The target was 1,4-dihydroxy-6-naphthoate synthase from Paenibacillaceae.

Target sequence: MTHYDNLYCKLFIDTDIDINSLFDLVCQIVSGFRKVMRTVVTDLSEIDIMKNDDFDALKKDYGSDGFLFFKYYCDIQPTDYIGLDEGKYISSVSLLLESLWDIKINAVCACDFEGELPRMGGYNPNR

Starting minibinder sequence: MSPKERRTEPNVRKERKKLKKIAEKLQERFPDNPEIEEIARQLDGGPQGPHQVSYLRRQLAKILEDLLENGVDDEDLEFLKQFIDEFFR

Folding the sequences together gives this model.
């Protein structure tokens, strides 16, 4: 079992749907509750959905750093660190990633636990 | 820190600056709120990493929820609703 000192992750999402539709979609995927400032909350995680000020419709498709230019990102942290099951938390991030990919929304996650995530958090899906 | 994480540092800096501006506007509107003052103080205390910026954003959101639920006057309530709508843009 691997223990990580930092369970924060940043999930970049490549979609043209409006941010409120993305908020609803993420909430549906994780079966969460909506809070102010576009936050989705579950027993495991708090997910903040934000517009990416660096969005660039051309650069997002270019090179290994294209994800930095996706239209949206989420900041994800555990809801409560006391008694946290890291494996379940990481699995919940994996589920979110795979659910987005399943509906053809490209998503890339940057975090310390990328090695536990499918496709290393979305890197090189075409290997 | 992974290579992807390092490449997000400029994004985190922009996020921190936006959050600082938001906290300052709230502090101007609610100057006697010690929880808002503490958030603004921590944002002034130097660069924060992404997890701390995310944490402070969540704490501010909880403060806003409490203000909405615990009954500010009608003028403050309208301010908060408009403020939150702007933040979600």
């Amino acid at each position: 079992m691997t223990h990580y000192d930092n369970l924060y992750c940043k999930l970049f999402i490549d979609t043209d749907i409006d941010i409120n539709s993305l908020f609803d979609l993420v909430c549906q995927i994780v079966s969460g509750f909506r809070k102010v400032m576009r936050t989705v909350v579950t027993d495991l995680s708090e997910i903040d959905i934000m517009k990416n000020d660096d969005f660039d419709a051309l650069k997002k498709d270019y090179g290994s750093d294209g994800f930095l230019f996706f239209k949206y990102y989420c900041d994800i942290q555990p809801t409560d660190y006391i008694g946290l099951d890291e494996g379940k938390y990481i699995s919940s991030v994996s589920l979110l990633l795979e659910s987005l990919w399943d509906i053809k929304i490209n998503a890339v996650c940057a975090c310390d636990f990328e090695g536990e995530l499918p496709r290393m958090g979305g890197y090189n899906p075409n290997r | 820190m992974s290579p992807k994480e390092r490449r997000t540092e400029p994004n985190v800096r922009k996020e921190r600056k936006k959050l600082k501006k938001i906290a300052e506007k709230l502090q101007e509107r609610f100057p006697d709120n010690p929880e808002i003052e503490e958030i603004a103080r921590q944002l002034d205390g130097g660069p924060q990493g992404p997890h701390q910026v995310s944490y402070l954003r969540r704490q501010l959101a909880k403060i806003l929820e409490d203000l909405l639920e615990n009954g500010v006057d009608d003028e403050d309530l309208e301010f908060l609703k408009q403020f939150i709508d702007e933040f979600f843009r």

Structures and outcomes alike were computed: a prediction, not an assay, decided each comparison.

So here was the deal with the p.Arg7Ile + p.Arg57Lys + p.Phe88Arg + p.Arg89Glu variant: it was predicted to bind far worse than the starting binder. The binder's Arg7 (helix 1) and Arg57 (helix 3) had formed salt bridges with target Asp65 and Asp48, respectively, while its C-terminal Phe88 and Arg89 made backbone hydrogen bonds to target Arg38. Isoleucine could not replace a salt bridge, but with no reliable pose, the cause stayed uncertain. The starting binder remained the template, the best design so far, on which each step was built.

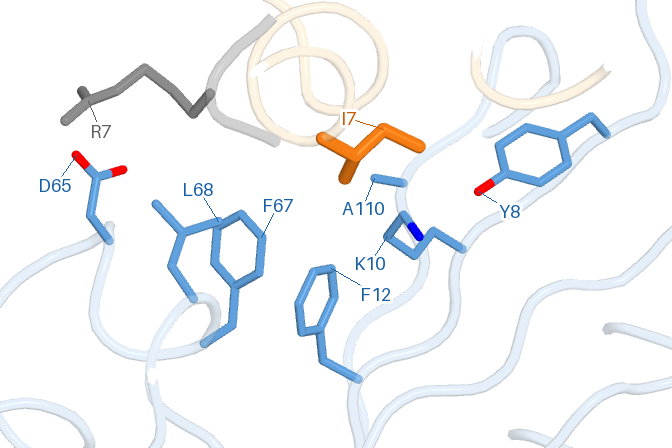
Close-up of p.Arg7Ile laid onto the earlier pose, with the old side chain gray, the new one orange, and target residues including Asp65, Phe67 and Leu68 blue. In every panel, a dashed line is a polar contact in that particular model; a bond that most other predictions lack is treated as absent in the text.

For p.His51Gln + p.Arg58Asn + p.Ala61Leu + p.Leu68Trp, all in helix 3, predicted binding was far lower. Binder His51 had rested against target Tyr8, and binder Arg58 had paired with target Glu46. A short, neutral asparagine probably could not sustain that pairing, although the variant could not be placed well enough to tell. The template stayed.

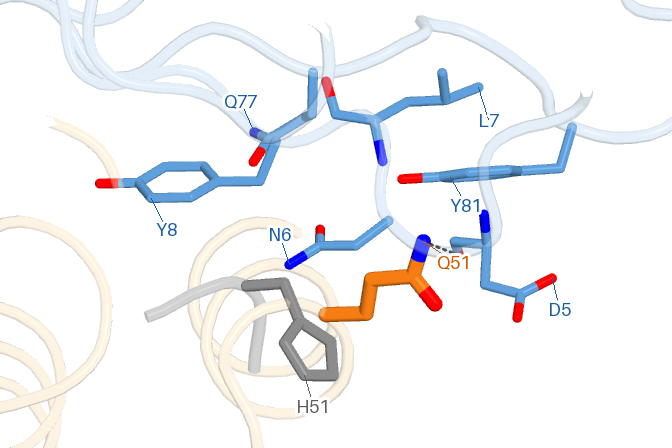
The p.His51Gln site with target Asn6, Tyr8 and Gln77.

Predicted binding with p.Lys14Arg + p.Arg57Phe roughly held. In helix 1, binder Arg14 preserved the salt bridge to target Asp54. Binder Phe57 gave up a salt bridge and a hydrogen bond but still lay against target Met37, Asp48 and Met50. This suggested that packing was much of the job at position 57, unless Arg14 masked a loss. Neither mutation was adopted at this step.

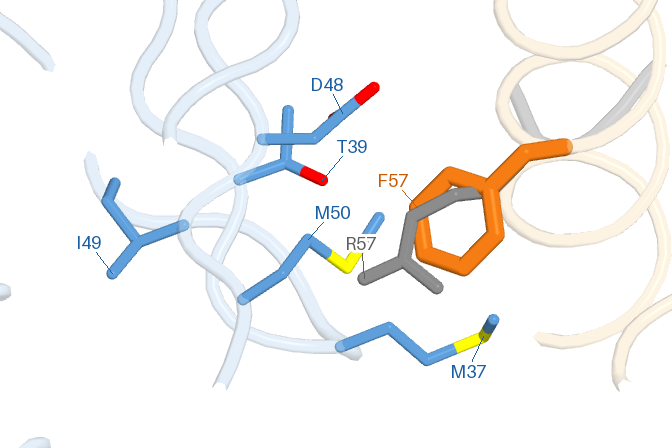
The p.Arg57Phe site with target Met37, Asp48 and Met50.

Carrying p.Arg57Glu + p.Lys62Arg + p.Phe87Leu + p.Phe88Leu, the binder was expected to attach far less firmly. An acid replaced the partner of target Asp48, inviting repulsion, and the binder lost the Phe88 ring that had touched target Met37. Binder positions 62 and 87 had made little or no contact. No dependable pose emerged, and the set was dropped.

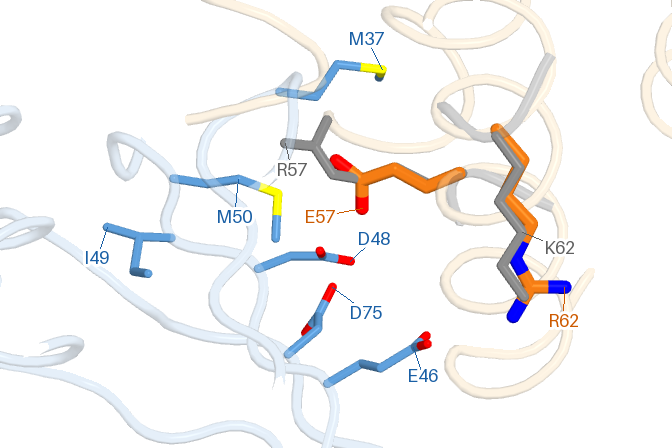
Mutations p.Arg57Glu + p.Lys62Arg laid onto the earlier pose, with target Glu46, Asp48 and Met50.

The p.Glu15Met + p.His51Met + p.Arg58Lys + p.Phe87Asp variant showed sharply reduced predicted binding and was discarded. In helix 1, binder Glu15 had formed a salt bridge with target Lys10, which methionine could not do. Lysine kept the charge at binder position 58 but had less reach. The complex was too uncertain to distinguish these possible costs.

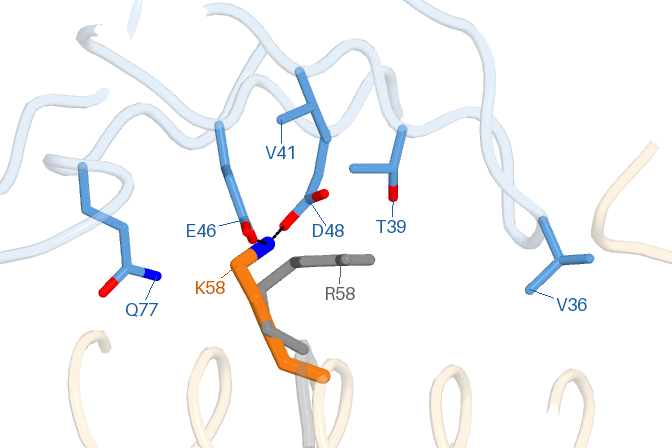
The p.Arg58Lys site with target Thr39, Glu46 and Asp48.

The computed outcome of p.Met1Phe + p.Glu65Ala for engagement of the target was a large loss. Binder Met1 had only grazed target Asp112, whereas binder Glu65 in helix 3 had leaned on target Lys35 and Val36. Trimming it to alanine may have removed useful packing, but no trustworthy pose confirmed this. The template stood.

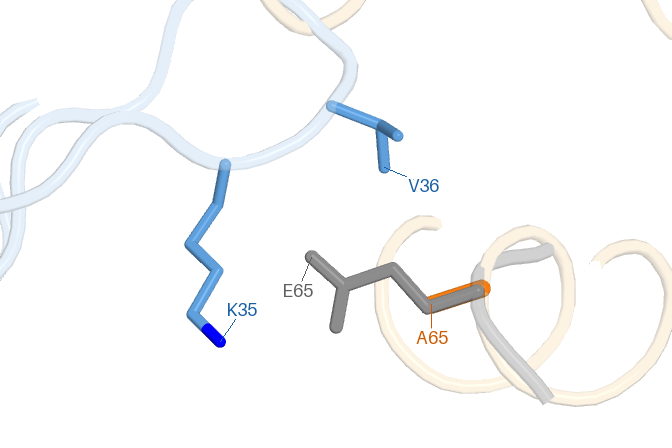
Mutation p.Glu65Ala laid onto the earlier pose, with target Lys35 and Val36.

Here was the deal with p.Arg7Trp + p.Thr8Trp + p.Tyr55Ser + p.Phe87Met: the variant was predicted to bind far worse and was set aside. The binder's small Thr8 had fitted against target Lys10 and Phe12. Adjacent tryptophans plausibly crowded that surface while sacrificing the bridge to target Asp65, though their placement was unresolved.

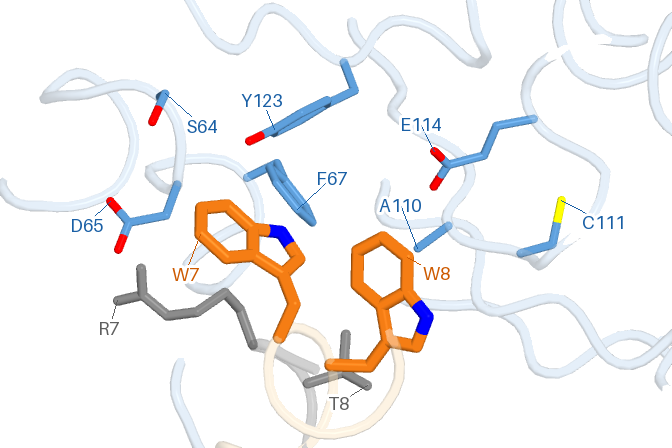
The p.Arg7Trp + p.Thr8Trp sites with target Asp65, Phe67 and Tyr123.

For p.Arg7Tyr + p.His51Leu + p.Arg57Val + p.Phe88Val, modelled binding was much lower, so the template was unchanged. Two arginines that had paired with target aspartates became neutral, and valines offered less surface to target Met37. Both charge and packing may have suffered, but there was no credible pose to inspect.

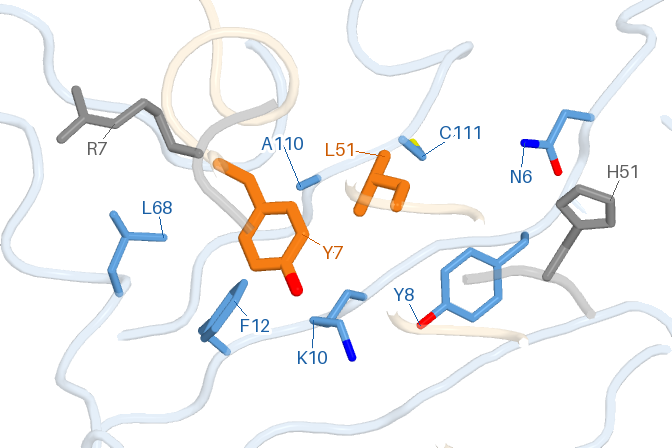
The p.Arg7Tyr + p.His51Leu sites with target Tyr8, Lys10 and Phe12.

Predicted binding with p.Arg57Ser + p.Phe88His worsened greatly, and the pair was dropped. Both original binder side chains had pressed against target Met37. Smaller, more polar replacements presumably suited that greasy methionine poorly, and serine could not form a salt bridge with target Asp48. The new contacts could not be read reliably.

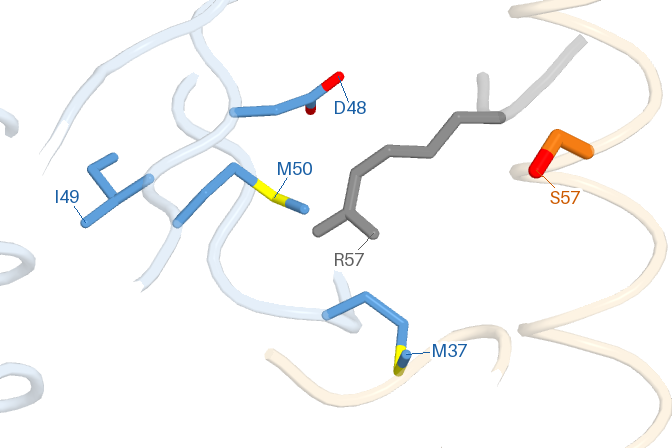
The p.Arg57Ser site with target Met37, Asp48 and Met50.

Carrying p.Ala61Glu + p.Phe88Met, the binder was expected to attach much less firmly. Binder Ala61 in helix 3, like Phe88, had touched target Met37, so glutamate may have put a charge against a nonpolar surface. With no settled pose, that effect could not be separated from losing the ring. Neither mutation was kept.

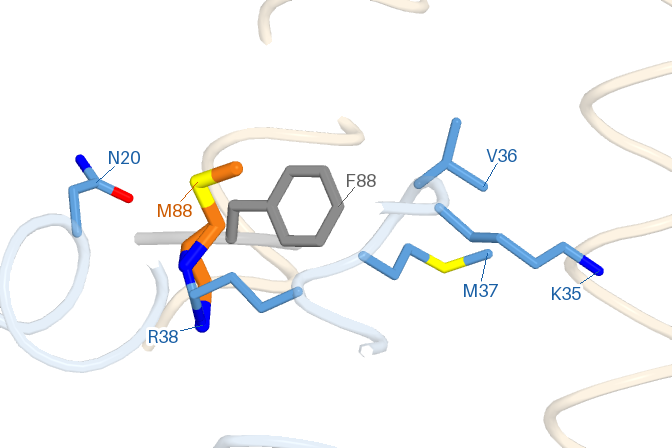
The p.Phe88Met site with target Val36, Met37 and Arg38.

The p.Thr8Val + p.Arg57Lys variant showed greatly reduced predicted binding. Binder Val8 kept contact with target Phe12 but exchanged target Lys10 for Leu68. Binder Lys57 paired with target Asp75, abandoning the target's Met37, Asp48 and Met50. Compared with the phenylalanine tolerated earlier, this suggested that covering that patch mattered more than charge alone, although Val8 could have shared the blame. The template stayed.

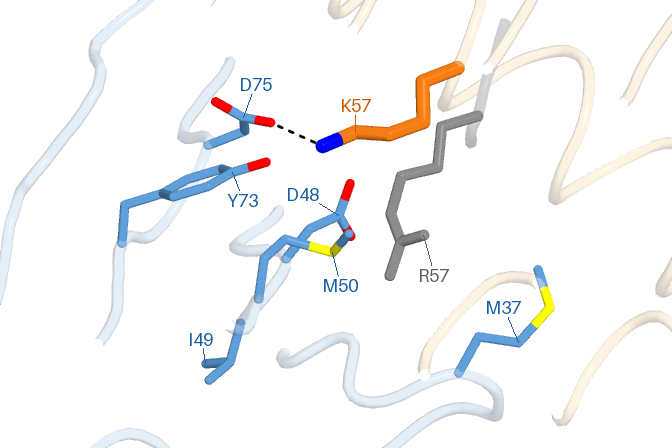
The p.Arg57Lys site with target Asp48, Met50 and Asp75.

The computed outcome of p.Asn11Thr + p.Arg89Ala for engagement of the target was an improvement. In helix 1, binder Thr11 still touched target Tyr73 but lacked asparagine's hydrogen bonds to target Lys10 and Asn52. The binder's terminal Ala89 kept a backbone hydrogen bond to target Arg38 and lost the one to target Lys51. These losses did not explain the gain. Both mutations entered the template.

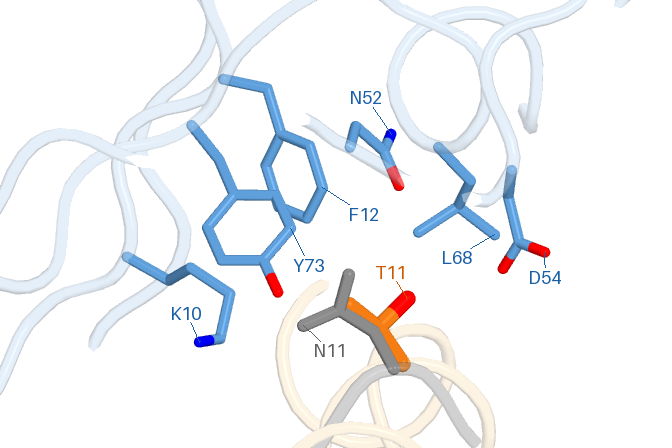
The p.Asn11Thr site with target Lys10, Asn52 and Tyr73.

As for p.Glu28Ala + p.Asp44Ser + p.Ser54Ala + p.Tyr55Asp, the variant was predicted to bind about as well as the new template, which was retained. Binder positions 28 and 44 made no lasting contact, and position 55 only brushed target Gln77. In helix 3, binder Ala54 traded a hydrogen bond to target Gln77 for packing and stayed against target Tyr8 and Asp75. The serine hydroxyl therefore seemed dispensable.

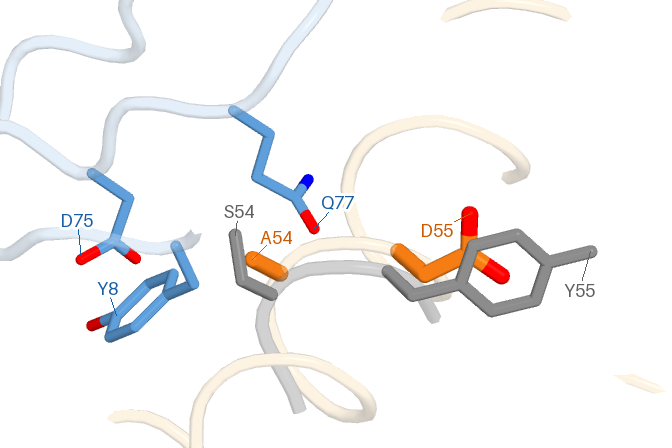
The p.Ser54Ala + p.Tyr55Asp sites with target Tyr8, Asp75 and Gln77.

For p.Glu5Arg + p.Leu64Lys, predicted binding was far lower. In helix 1, binder Arg5 turned a like-charge encounter with target Asp112 into a salt bridge, but lost contact with target Ala110. In helix 3, binder Lys64 scarcely reached target Met37, where leucine had packed. Lost packing may have outweighed the new bridge, and the pair was discarded.

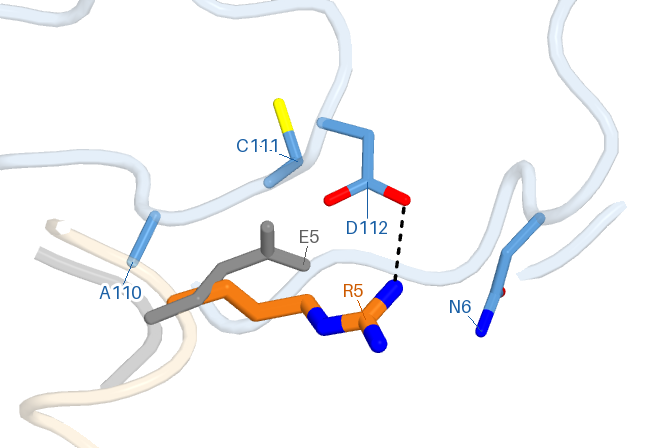
The p.Glu5Arg site with target Ala110, Cys111 and Asp112.

Predicted binding with p.Lys4Leu + p.Lys14Arg + p.Ser54Asp + p.Tyr55Ser improved. The pose shifted, and binder Leu4 in helix 1 settled against target Tyr8, Ala110 and Cys111, a largely nonpolar patch, giving up lysine's hydrogen bonds to the target backbone. Binder Arg14 spread its broad charged group across target Asn52, Asp53 and Asp54, while binder Arg7 gained a bridge to target Glu114. The binder's own Asp54 sat near like charges, target Asp48 and Asp75, and its Ser55 made no stable contact. No single mutation could be credited, and all four joined the template.

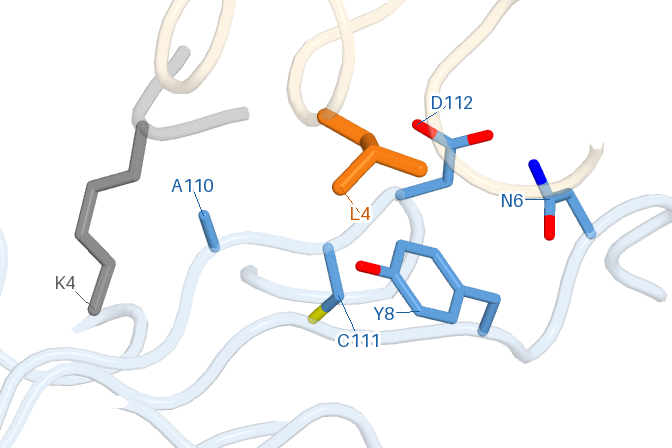
Mutation p.Lys4Leu, with the old binder laid onto the new pose beside target Tyr8, Ala110 and Cys111.

Carrying p.Arg7Gly + p.Arg14Ala + p.Glu15Met + p.Ala61Arg, the binder was expected to attach far less firmly than this template. Helix 1 lost the side chains that had paired with target Glu114, Asp53, Asp54 and Lys10, and glycine may also have loosened the helix. The variant found no convincing placement and was dropped.

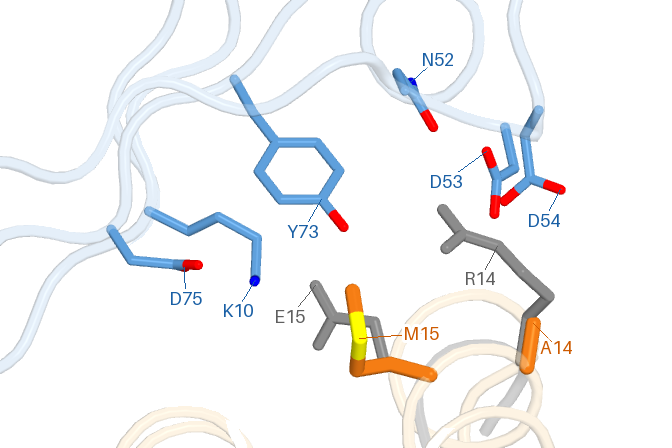
Mutations p.Arg14Ala + p.Glu15Met laid onto the earlier pose, with target Lys10, Asp53 and Asp54.

The p.Glu5Leu + p.Asp54Ala variant showed reduced predicted binding. Binder Ala54 removed a charge from an acidic neighborhood, and binder Leu5 reached target Tyr8, Ala110 and Cys111, whereas the template's Glu5 had no persistent contact. Both looked helpful locally, but the pose moved, separating binder Leu4 from target Tyr8 and binder Pro3 from target Asp112. That rearrangement perhaps cost more than it gained, and the template stood.

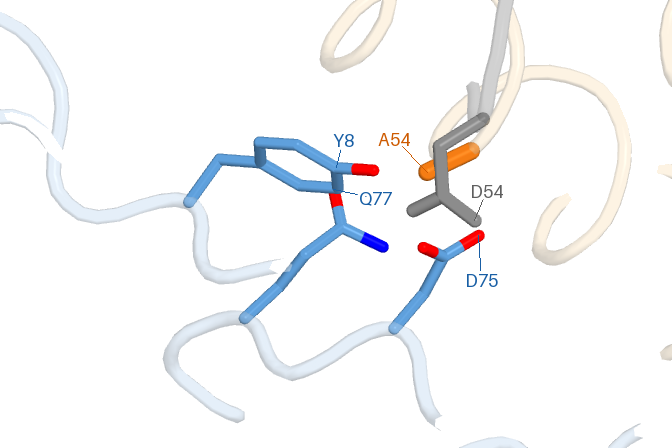
The p.Asp54Ala site with target Tyr8, Asp75 and Gln77.

The computed outcome of p.Ser2His + p.Glu15Trp + p.Asp54Met + p.Arg58Gln was a large loss of engagement. Binder Ser2 had hydrogen-bonded to target Asp112, binder Glu15 had paired with target Lys10, and binder Arg58 had bridged target Glu46 and Asp48. Removing salt bridges from both helices was a plausible cause, though the new geometry was unreliable. Nothing was carried forward.

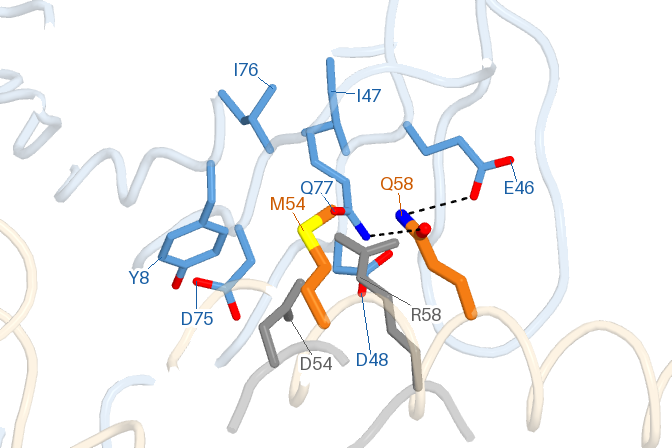
The p.Asp54Met + p.Arg58Gln sites with target Glu46, Asp48 and Asp75.

So here was the deal with p.Arg7Gln + p.Arg14Glu + p.Glu15Gln + p.Ala61Leu: the variant was predicted to bind far worse. The glutamines could offer hydrogen bonds but no salt bridges, and binder Glu14 put a negative charge where arginine had met target Asp53 and Asp54. Repulsion seemed likely, but no firm pose showed it. The template stayed.

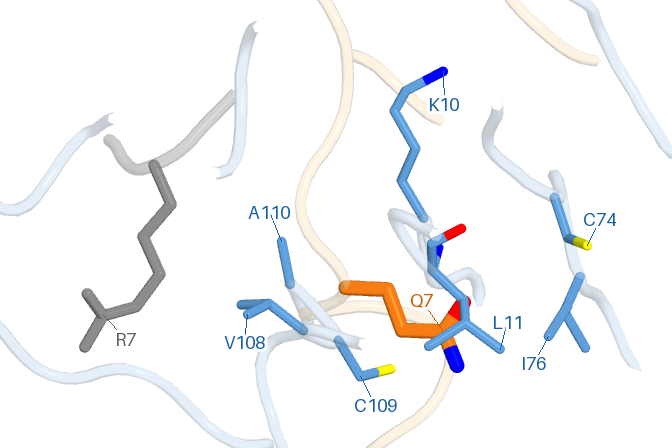
Mutation p.Arg7Gln laid onto the earlier pose, with target Lys10, Val108 and Ala110.

The best design overall carried p.Lys4Leu + p.Asn11Thr + p.Lys14Arg + p.Ser54Asp + p.Tyr55Ser + p.Arg89Ala. It had a confidently modelled interface and was predicted to bind far better than the starting binder.

Final sequence: MSPLERRTEPTVRRERKKLKKIAEKLQERFPDNPEIEEIARQLDGGPQGPHQVDSLRRQLAKILEDLLENGVDDEDLEFLKQFIDEFFA

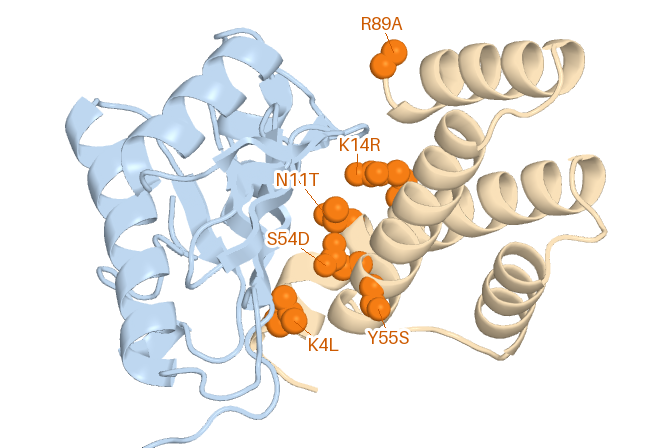
The whole final complex, with the target pale blue, the binder pale orange, and side chains that differ from the start as orange spheres.

The predictions favored a binder that met this target's acidic patches with arginines on helices 1 and 3: Arg7 for target Glu114, Arg14 for target Asp53 and Asp54, Arg57 for target Asp48 and Asp75, and Arg58 for target Glu46 and Asp48. Binder Glu15 supplied the opposite charge for target Lys10. Among these pairs, the favored packing came from binder Leu4 near target Tyr8 and Ala110, compact threonines at positions 8 and 11 against target Phe12, binder His51 on target Tyr8, and binder Glu65 on target Val36. Position 57 appeared to need a broad side chain covering target Asp48 and Met50, which phenylalanine also provided.

The predictions disfavored sets that stripped the charge pairs from helix 1, replaced binder Arg58 or Phe88, enlarged binder Thr8 or Ala61, or put charges on the binder's nonpolar positions facing target Met37. Because the mutations always came in groups, each preference remained an inference, and an attractive new contact was worth judging only alongside what the rest of the interface lost.